# Side-chain replacements in a nanobody against a ScaI family endonuclease

The target is a bacterial restriction endonuclease of the ScaI family, or possibly one domain of it. The site is made of helical surfaces and their adjoining loops, and mixes acidic, polar and hydrophobic side chains.

Target sequence: MLTSPYRGYQEHEWSAITRQLIEEFPLSSEVIISTVEAAWEDLYSSSFGDFRLQIGRDIFLPAQAIGVILERLIAVRLAHQNSGWRGSQTKPEKDIVCTFNERYSFEIKTSSSKNSFYGNRSTGYRSDNRLKSRTGYYLIINYKLPKEDDLERKIWKIRFGWIDDEDWIGQNKPTGQQASIGTKKAGLKLVTLKSSQ

Starting nanobody, 122 residues: EVQLQASGGGFVQPGGSLRLSCAASGSISSFDGVGWFRQAPGKEREFVSAIKASSSGISYYADSVKGRFTISRDNSKNTVYLQMNSLRAEDTATYYCAPFATSYSSGGYNYWGQGTQVTVSS

This is the structural model for those sequences.
Amino acid sequence: MLTSPYRGYQEHEWSAITRQLIEEFPLSSEVIISTVEAAWEDLYSSSFGDFRLQIGRDIFLPAQAIGVILERLIAVRLAHQNSGWRGSQTKPEKDIVCTFNERYSFEIKTSSSKNSFYGNRSTGYRSDNRLKSRTGYYLIINYKLPKEDDLERKIWKIRFGWIDDEDWIGQNKPTGQQASIGTKKAGLKLVTLKSSQ
Amino acid sequence: EVQLQASGGGFVQPGGSLRLSCAASGSISSFDGVGWFRQAPGKEREFVSAIKASSSGISYYADSVKGRFTISRDNSKNTVYLQMNSLRAEDTATYYCAPFATSYSSGGYNYWGQGTQVTVSS
């Protein structure tokens, strides 16, 4: 059971709590940043087959596909570099599992927008069938993807912090729309580890 | 390439104490943290303790050793220590130190090295 670090505190105290969470986290901000950046470079420096085709030069994938690849590369790099971490092995697990304390396991959310990020609607909309905890640490990565007419790519922002289940707000419509969190709450519960212009 | 080498194991009676050392071949500050792990025969390797490299020195312990083991770091000697007190038979294992939180790895399969044997027996 994951107890919120914000429980019993007023909203004006949350930024200080967030900074302490980052201090306490077993992976330093520098390790998180460098792992994300190295995984990003792995993605774009890899090649496929006899024609040596490359993502971002010859192959232009949708943002969701890039996000899945990036998430997996981050997980593998952490596991190779650190003995207390691994990627998910079963569906209920977080994307990155901390093997010595489940509290430090975290989700990865990626987006090709400059600032926005989303959770799954079933995780953000309260219903009878919740399958996976939405409370815990989150690594948020916003990036610019290359296109055929603009090959520039970069990571806009890397954020890290704790998001509680009740922070996720579903959309007003009953369709399978994604959940989000409010801009003010994101600013209080997430720390920007790195950003670029 | 910076490597970590565990040492200081031995035989000890139940209730006794032992201090393990984890020495780095280069500056220990090249690692964001160092962890201790142990493996008894027929069991999987398990986490014991870890310490962050930051000046805060935040430490982490497995429940089974909390209150008995203390991890510490001496940057001037490029060494992390594990002070093991009130040792029990179930602490018998080969103890390994490894990077806890680092952005680099050139060979993940060799992080564990040889380890150092701790045997707690009357």

Numbering runs sequentially along each chain, with no antibody scheme applied. All structures and effects here come from computation and interface scoring, not from experiment.

At the outset, the binder's CDR1 meets target Ser28 and Val31, and CDR2 lies along target Glu23 to Phe25. CDR3 reaches target Pro26, Leu27, Ser34, Gln81 and Asn82, while framework residues touch target Ser83, Phe100 and Tyr104, among others. Each trial modifies the parent, meaning the best design so far, and is compared with it.

## Trial 1: Phe100Ile

The binder's Phe100, in CDR3, rests against Pro26 and the target's own Phe100. With isoleucine in its place, the design is far superior by the score and becomes the parent. Ile100 gives up those ring contacts and hydrogen-bonds through its backbone to target Trp85. Binder Pro99 gains a main-chain bond with target Ser83, and framework Phe37 meets target Gly84. The smaller side chain probably lets the two backbones draw together.

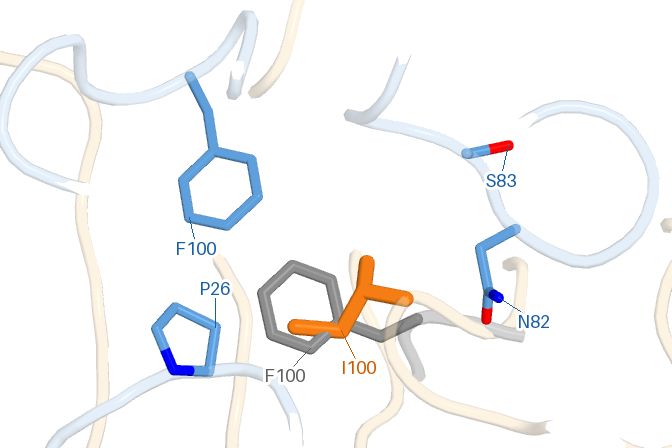
Phe100Ile near target Pro26, Asn82, Ser83 and Phe100, with the old side chain gray, the new one orange and target residues blue. Here and below, any dashes link polar atoms that lie close in one sampled model; the discussion ignores those that don't recur across predictions.

## Trial 2: Thr102Lys

Next along CDR3, Thr102 makes a backbone hydrogen bond to target Asn82. Lysine proves superior by the score and is carried forward. The bond survives, and the gains lie elsewhere: binder Tyr104 settles against target Ser34 and Ala38, and binder Asn110 bonds main chain to main chain with target His80. No salt bridge appears, so an adjustment of the loop seems a likelier cause than the charge.

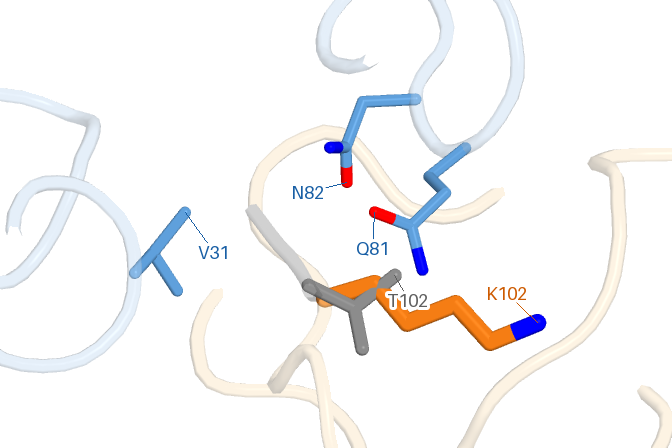
Thr102Lys with target Val31, Gln81 and Asn82.

## Trial 3: Tyr109Ile

Tyr109 of CDR3 leans on target His80. By the score, isoleucine here is far inferior. It still touches the histidine, so the contacts alone do not explain the loss. A branched aliphatic group may be a poor substitute for a flat ring beside an imidazole.

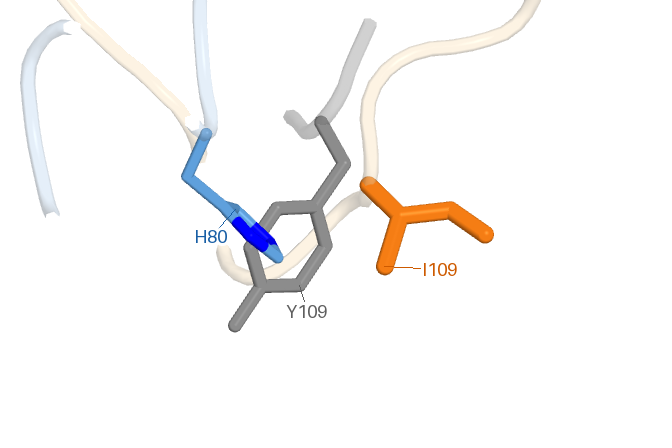
Tyr109Ile beside target His80.

## Trial 4: Ile58Val

In CDR2, Ile58 lies against target Glu23. Shortening it to valine gives a design that is inferior by the score. Val58 only grazes Glu23 and Glu24, which suggests that isoleucine's extra carbon is needed to reach this surface.

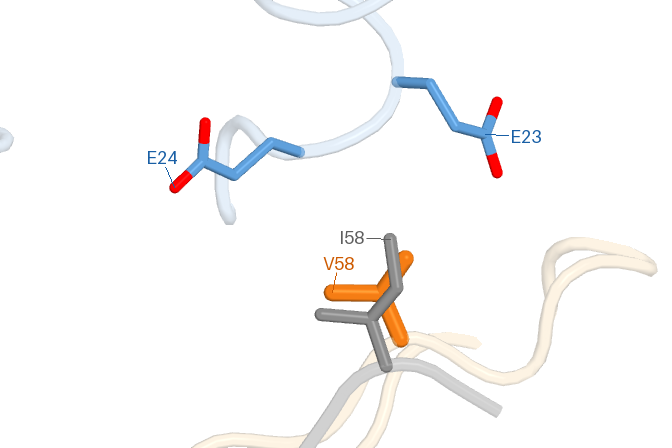
Ile58Val with target Glu23 and Glu24.

## Trial 5: Asn110Tyr

Besides its main-chain bond with target His80, Asn110 of CDR3 contacts target Gln81 and Asn82 and hydrogen-bonds to Ser83. The tyrosine variant comes out inferior by the score. It keeps His80 and Gln81 but loses Asn82 and Ser83. A compact amide apparently fits this polar loop better than a long ring.

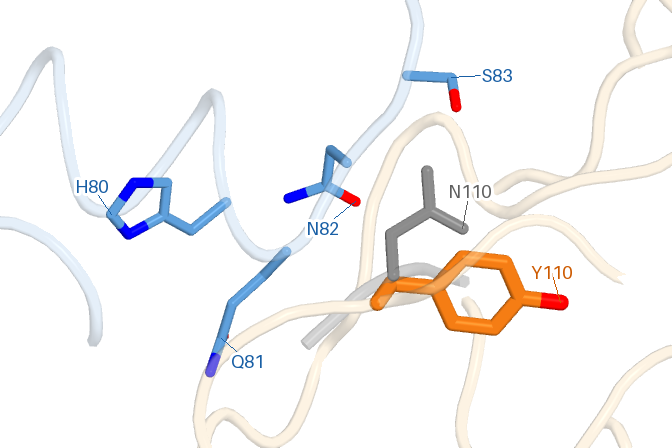
Asn110Tyr alongside target His80, Gln81, Asn82 and Ser83.

## Trial 6: Ser56Asp

Ser56 of CDR2 sits at the fringe, just brushing target Glu23. The score rates aspartate inferior to the parent. Asp56 finds no lasting partner, and binder Ile58 loses its contact with Glu23. Repulsion from the target's Glu23 and Glu24 could be nudging the loop away.

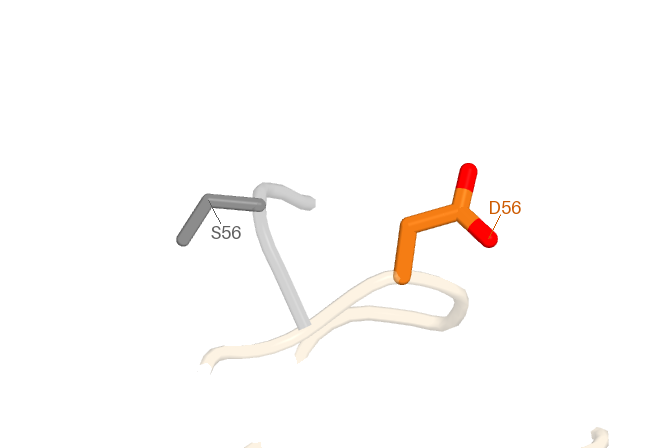
Ser56Asp, with the old binder laid onto the new pose and no target residue near enough to draw.

## Trial 7: Ile58Asn

This replacement puts a polar amide where binder Ile58 meets target Glu23. The result is far inferior by the score. Asn58 makes only glancing contact with Glu23 and Glu24, and a gained contact between binder Lys102 and target Gln81 does not compensate. Taken with valine, this suggests that both reach and hydrophobicity matter: even a glutamate offers a hydrocarbon stem to lie against.

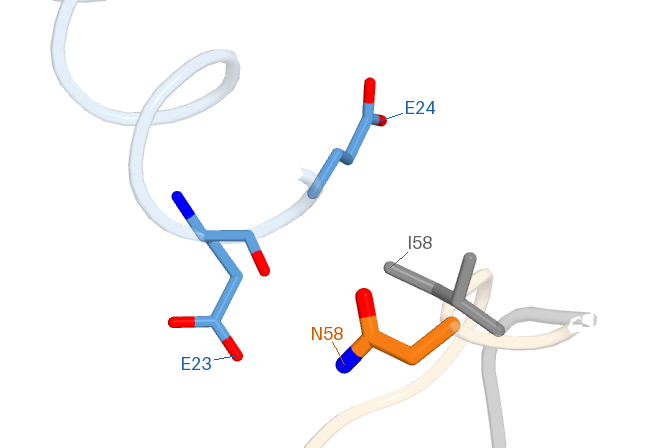
Ile58Asn with target Glu23 and Glu24.

## Trial 8: Ala101Leu and Ser103Ala

Two CDR3 residues change together. Ala101 touches target Leu27 and bonds through its backbone to Asn82, while Ser103 in this parent only skims target Glu30, Val31 and Gln81. The pair is far inferior by the score, and the binder can no longer be placed reliably on the target. Crowding by leucine is plausible, but the two effects cannot be separated.

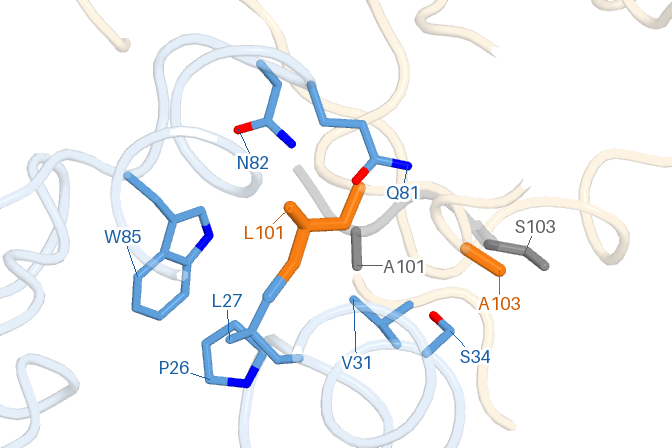
Ala101Leu and Ser103Ala among target Pro26, Leu27, Val31, Ser34, Gln81, Asn82 and Trp85.

## Trial 9: Ile100Trp

Binder Ile100, whose backbone bonds to target Trp85, is exchanged for tryptophan. By the score, the variant is far inferior. Trp100 contacts target Pro26 and Phe100, as the original phenylalanine did, while the Trp85 bond and the bond from binder Pro99 to target Ser83 both disappear. Both aromatics therefore seem to prop the backbones apart.

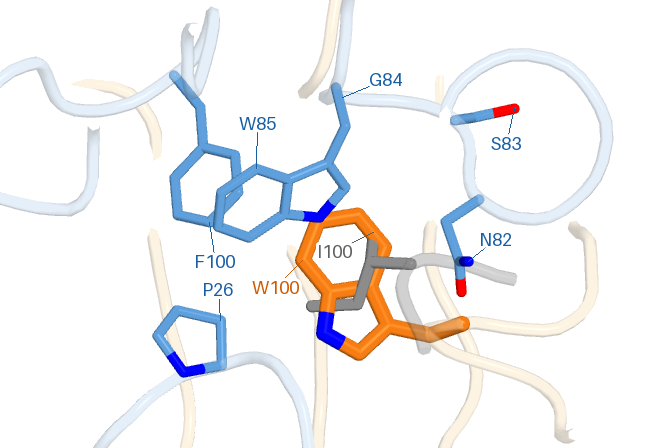
Ile100Trp with target Pro26, Asn82, Ser83, Gly84, Trp85 and Phe100.

## Trial 10: Ala101Tyr

Here binder Ala101, with its contact to target Leu27 and backbone bond to Asn82, is replaced on its own. Tyrosine leaves the design far inferior by the score. The prediction yields no dependable arrangement of the complex, so there are no new contacts to read. Most likely a space that suits a methyl group cannot take a ring.

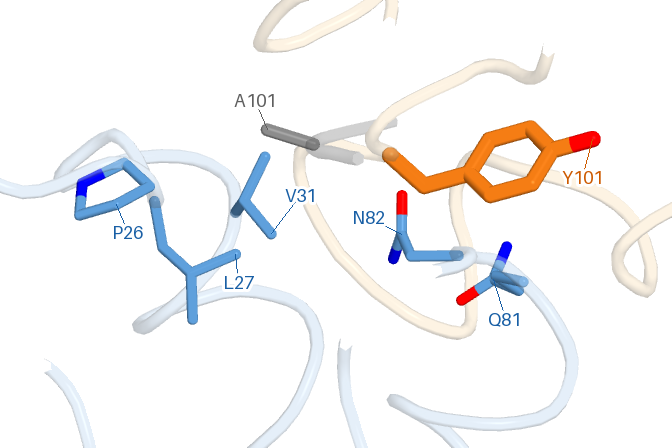
Ala101Tyr laid onto the earlier design's pose, with target Pro26, Leu27, Val31, Gln81 and Asn82.

## Trial 11: Lys52Tyr and Pro99Ser

Lys52 of CDR2 hydrogen-bonds to the backbone of target Glu23 and Phe25, and Pro99 of CDR3 makes the main-chain bond with target Ser83. Replacing both is far inferior by the score, and the binder's position becomes uncertain. Tyrosine lacks an ammonium group to offer the backbone carbonyls, and serine lacks proline's rigidity. Either or both could be responsible.

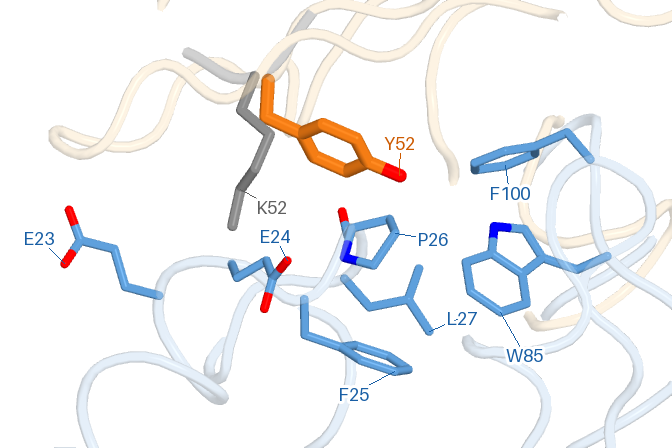
Lys52Tyr laid onto the earlier design's pose, with target Glu23 to Leu27, Trp85 and Phe100.

## Trial 12: Tyr109Phe

This replacement removes only the hydroxyl from binder Tyr109, the ring that rests on target His80. Phenylalanine is inferior by the score, though less so than isoleucine. It makes only faint contact with His80, and binder Asn110 loses its hydrogen bond to target Ser83. The hydroxyl may help position the ring and its neighbor, although no hydrogen bond from it to the target is seen.

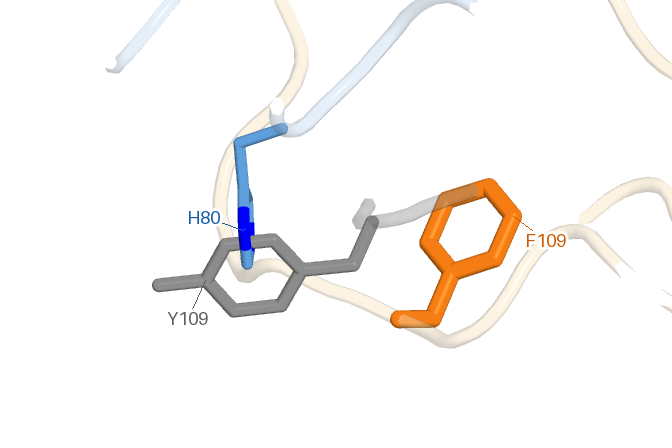
Tyr109Phe beside target His80.

## Trial 13: Asp32Leu

Asp32 in CDR1 hydrogen-bonds to target Ser28 and lies against both Ser28 and Val31. With leucine, the design is far inferior by the score. No trustworthy binding geometry emerges. Leucine is similar in size and shape but cannot accept a hydrogen bond with its side chain, so the polar link to Ser28 is probably an anchor.

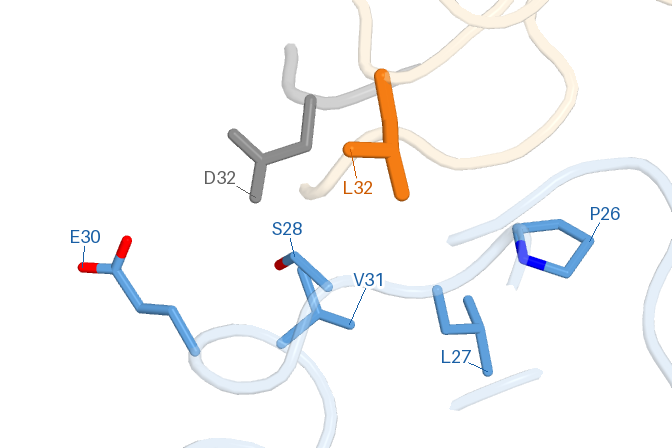
Asp32Leu with target Pro26, Leu27, Ser28, Glu30 and Val31.

## Trial 14: Pro99Thr

Binder Pro99, paired through its main chain with target Ser83, now changes alone. The score puts threonine far inferior to the parent. Yet Thr99 keeps that bond, and also touches and hydrogen-bonds to target Asn82, so the contacts do not account for the result. Proline may serve mainly to hold the base of CDR3 in shape.

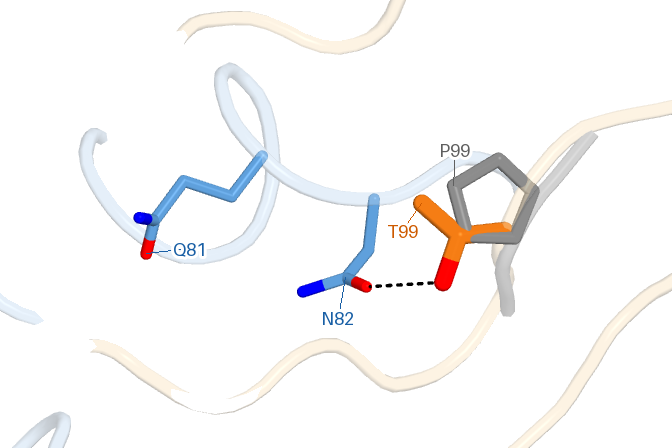
Pro99Thr near target Gln81 and Asn82.

## Trial 15: Tyr109Gly

Glycine removes the whole side chain that binder Tyr109 lays against target His80. This design is far inferior by the score. Gly109 scarcely reaches His80 or Gln81, and may also loosen the loop. The series points to the full tyrosine as the best fit tried, with the ring alone a partial substitute.

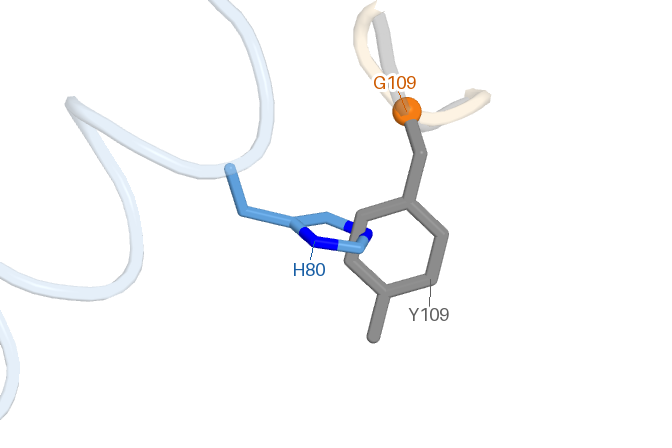
Tyr109Gly beside target His80.

## Trial 16: Ile58Tyr and Ala101Trp

Aromatics replace both binder Ile58, which contacts target Glu23, and binder Ala101, which contacts target Leu27 and Asn82. Together they are far inferior by the score. The complex cannot be modelled with any certainty. Since tyrosine at 101 had that effect alone, tryptophan there is a reasonable suspect, and little can be concluded about Tyr58.

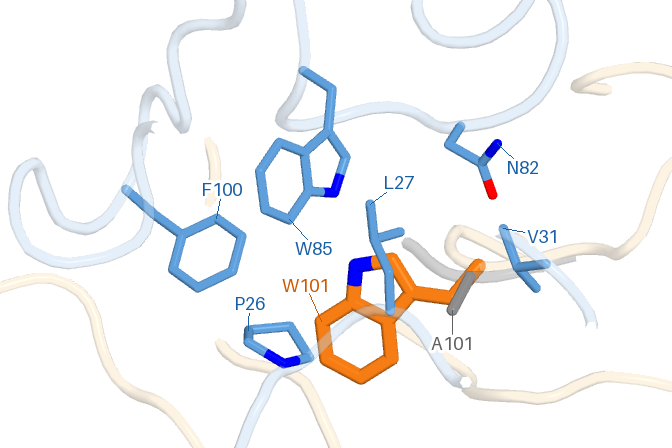
Ala101Trp among target Pro26, Leu27, Val31, Asn82, Trp85 and Phe100.

## Trial 17: Gly33Val and Ser103Tyr

Gly33 in CDR1 has no persistent target contact, and Ser103 in CDR3 only skims target Glu30, Val31 and Gln81. The double replacement is superior by the score and becomes the parent. Val33 reaches target Pro26, and Tyr103 lies across target Glu30 and Val31. Nearby, binder Asp32 adds a bond to the Ser28 backbone, Ile100 gains contact with target Trp85, and Ala101 with target Val31. Both new side chains appear to fill unused space, but neither is tested alone.

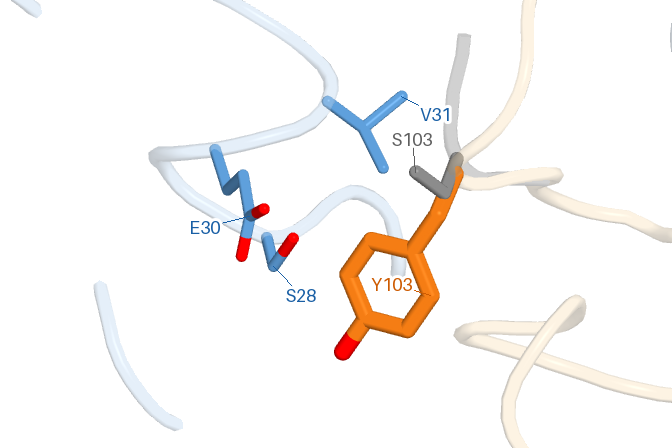
Ser103Tyr with target Ser28, Glu30 and Val31.

## Trial 18: Lys102Phe and Gly108Asp

In this parent's CDR3, Lys102 lies against target Gln81 and bonds through its backbone to Asn82, while Gly108 brushes target His80 and Gln81. By the score, the combination is far inferior. Phe102 keeps the backbone bond but loses Gln81, and Asp108 touches and hydrogen-bonds to His80. Meanwhile, binder Tyr109 loses His80, and binder Asn110 loses Asn82 and Ser83. The new bond seems to come at the expense of an established network, though the blame cannot be assigned to either replacement.

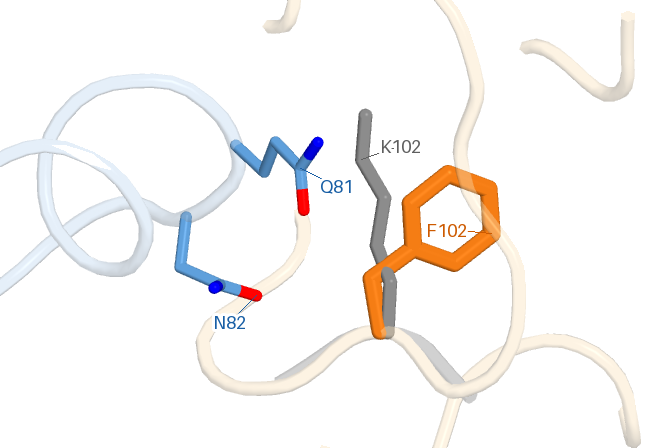
Lys102Phe with target Gln81 and Asn82.

## The resulting design

The best design is that of trial 17, carrying Gly33Val, Phe100Ile, Thr102Lys and Ser103Tyr. It is far superior to the start by the score, and its interface is predicted with confidence.

Final sequence: EVQLQASGGGFVQPGGSLRLSCAASGSISSFDVVGWFRQAPGKEREFVSAIKASSSGISYYADSVKGRFTISRDNSKNTVYLQMNSLRAEDTATYYCAPIAKYYSSGGYNYWGQGTQVTVSS

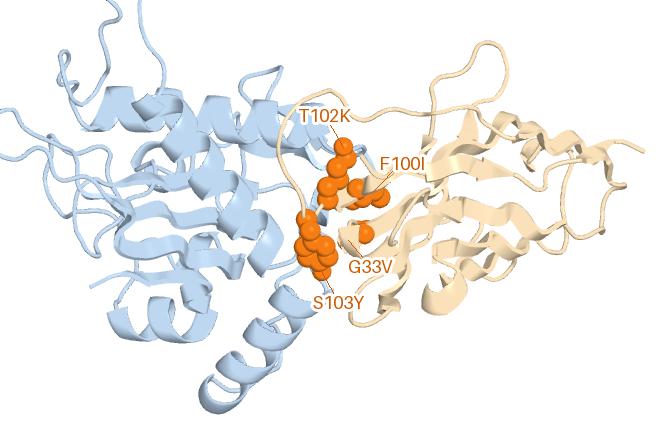
The final complex, with the target pale blue, the binder pale orange and the side chains that differ from the start as orange spheres.

## What this target wants from a binder

The predictions favor a CDR3 that runs close along target His80 to Trp85, making backbone hydrogen bonds from binder positions 99, 100, 102 and 110. That arrangement does best with proline at 99, isoleucine rather than an aromatic at 100, a small alanine at 101 and lysine at 102. Tyrosine at 109 suits target His80, and asparagine at 110 suits the polar residues that follow it.

Across the site, the models favor aspartate at binder position 32 for target Ser28 and isoleucine at 58 for target Glu23. Valine at 33 and tyrosine at 103, as a pair, cover target Pro26, Glu30 and Val31. Binder Lys52 and Tyr60 bond to the backbone of target Glu23 to Phe25, and framework Phe37, Phe47 and Trp112 add contacts, though none of these is tested alone.

The predictions argue against bulk at 100 or 101, a shorter or polar residue at 58, an acid at 56, a hydrophobe at 32 and any trimming of Tyr109. An added hydrogen bond is no guarantee of a better design, and the favored replacements are those that also improve their neighbors' contacts.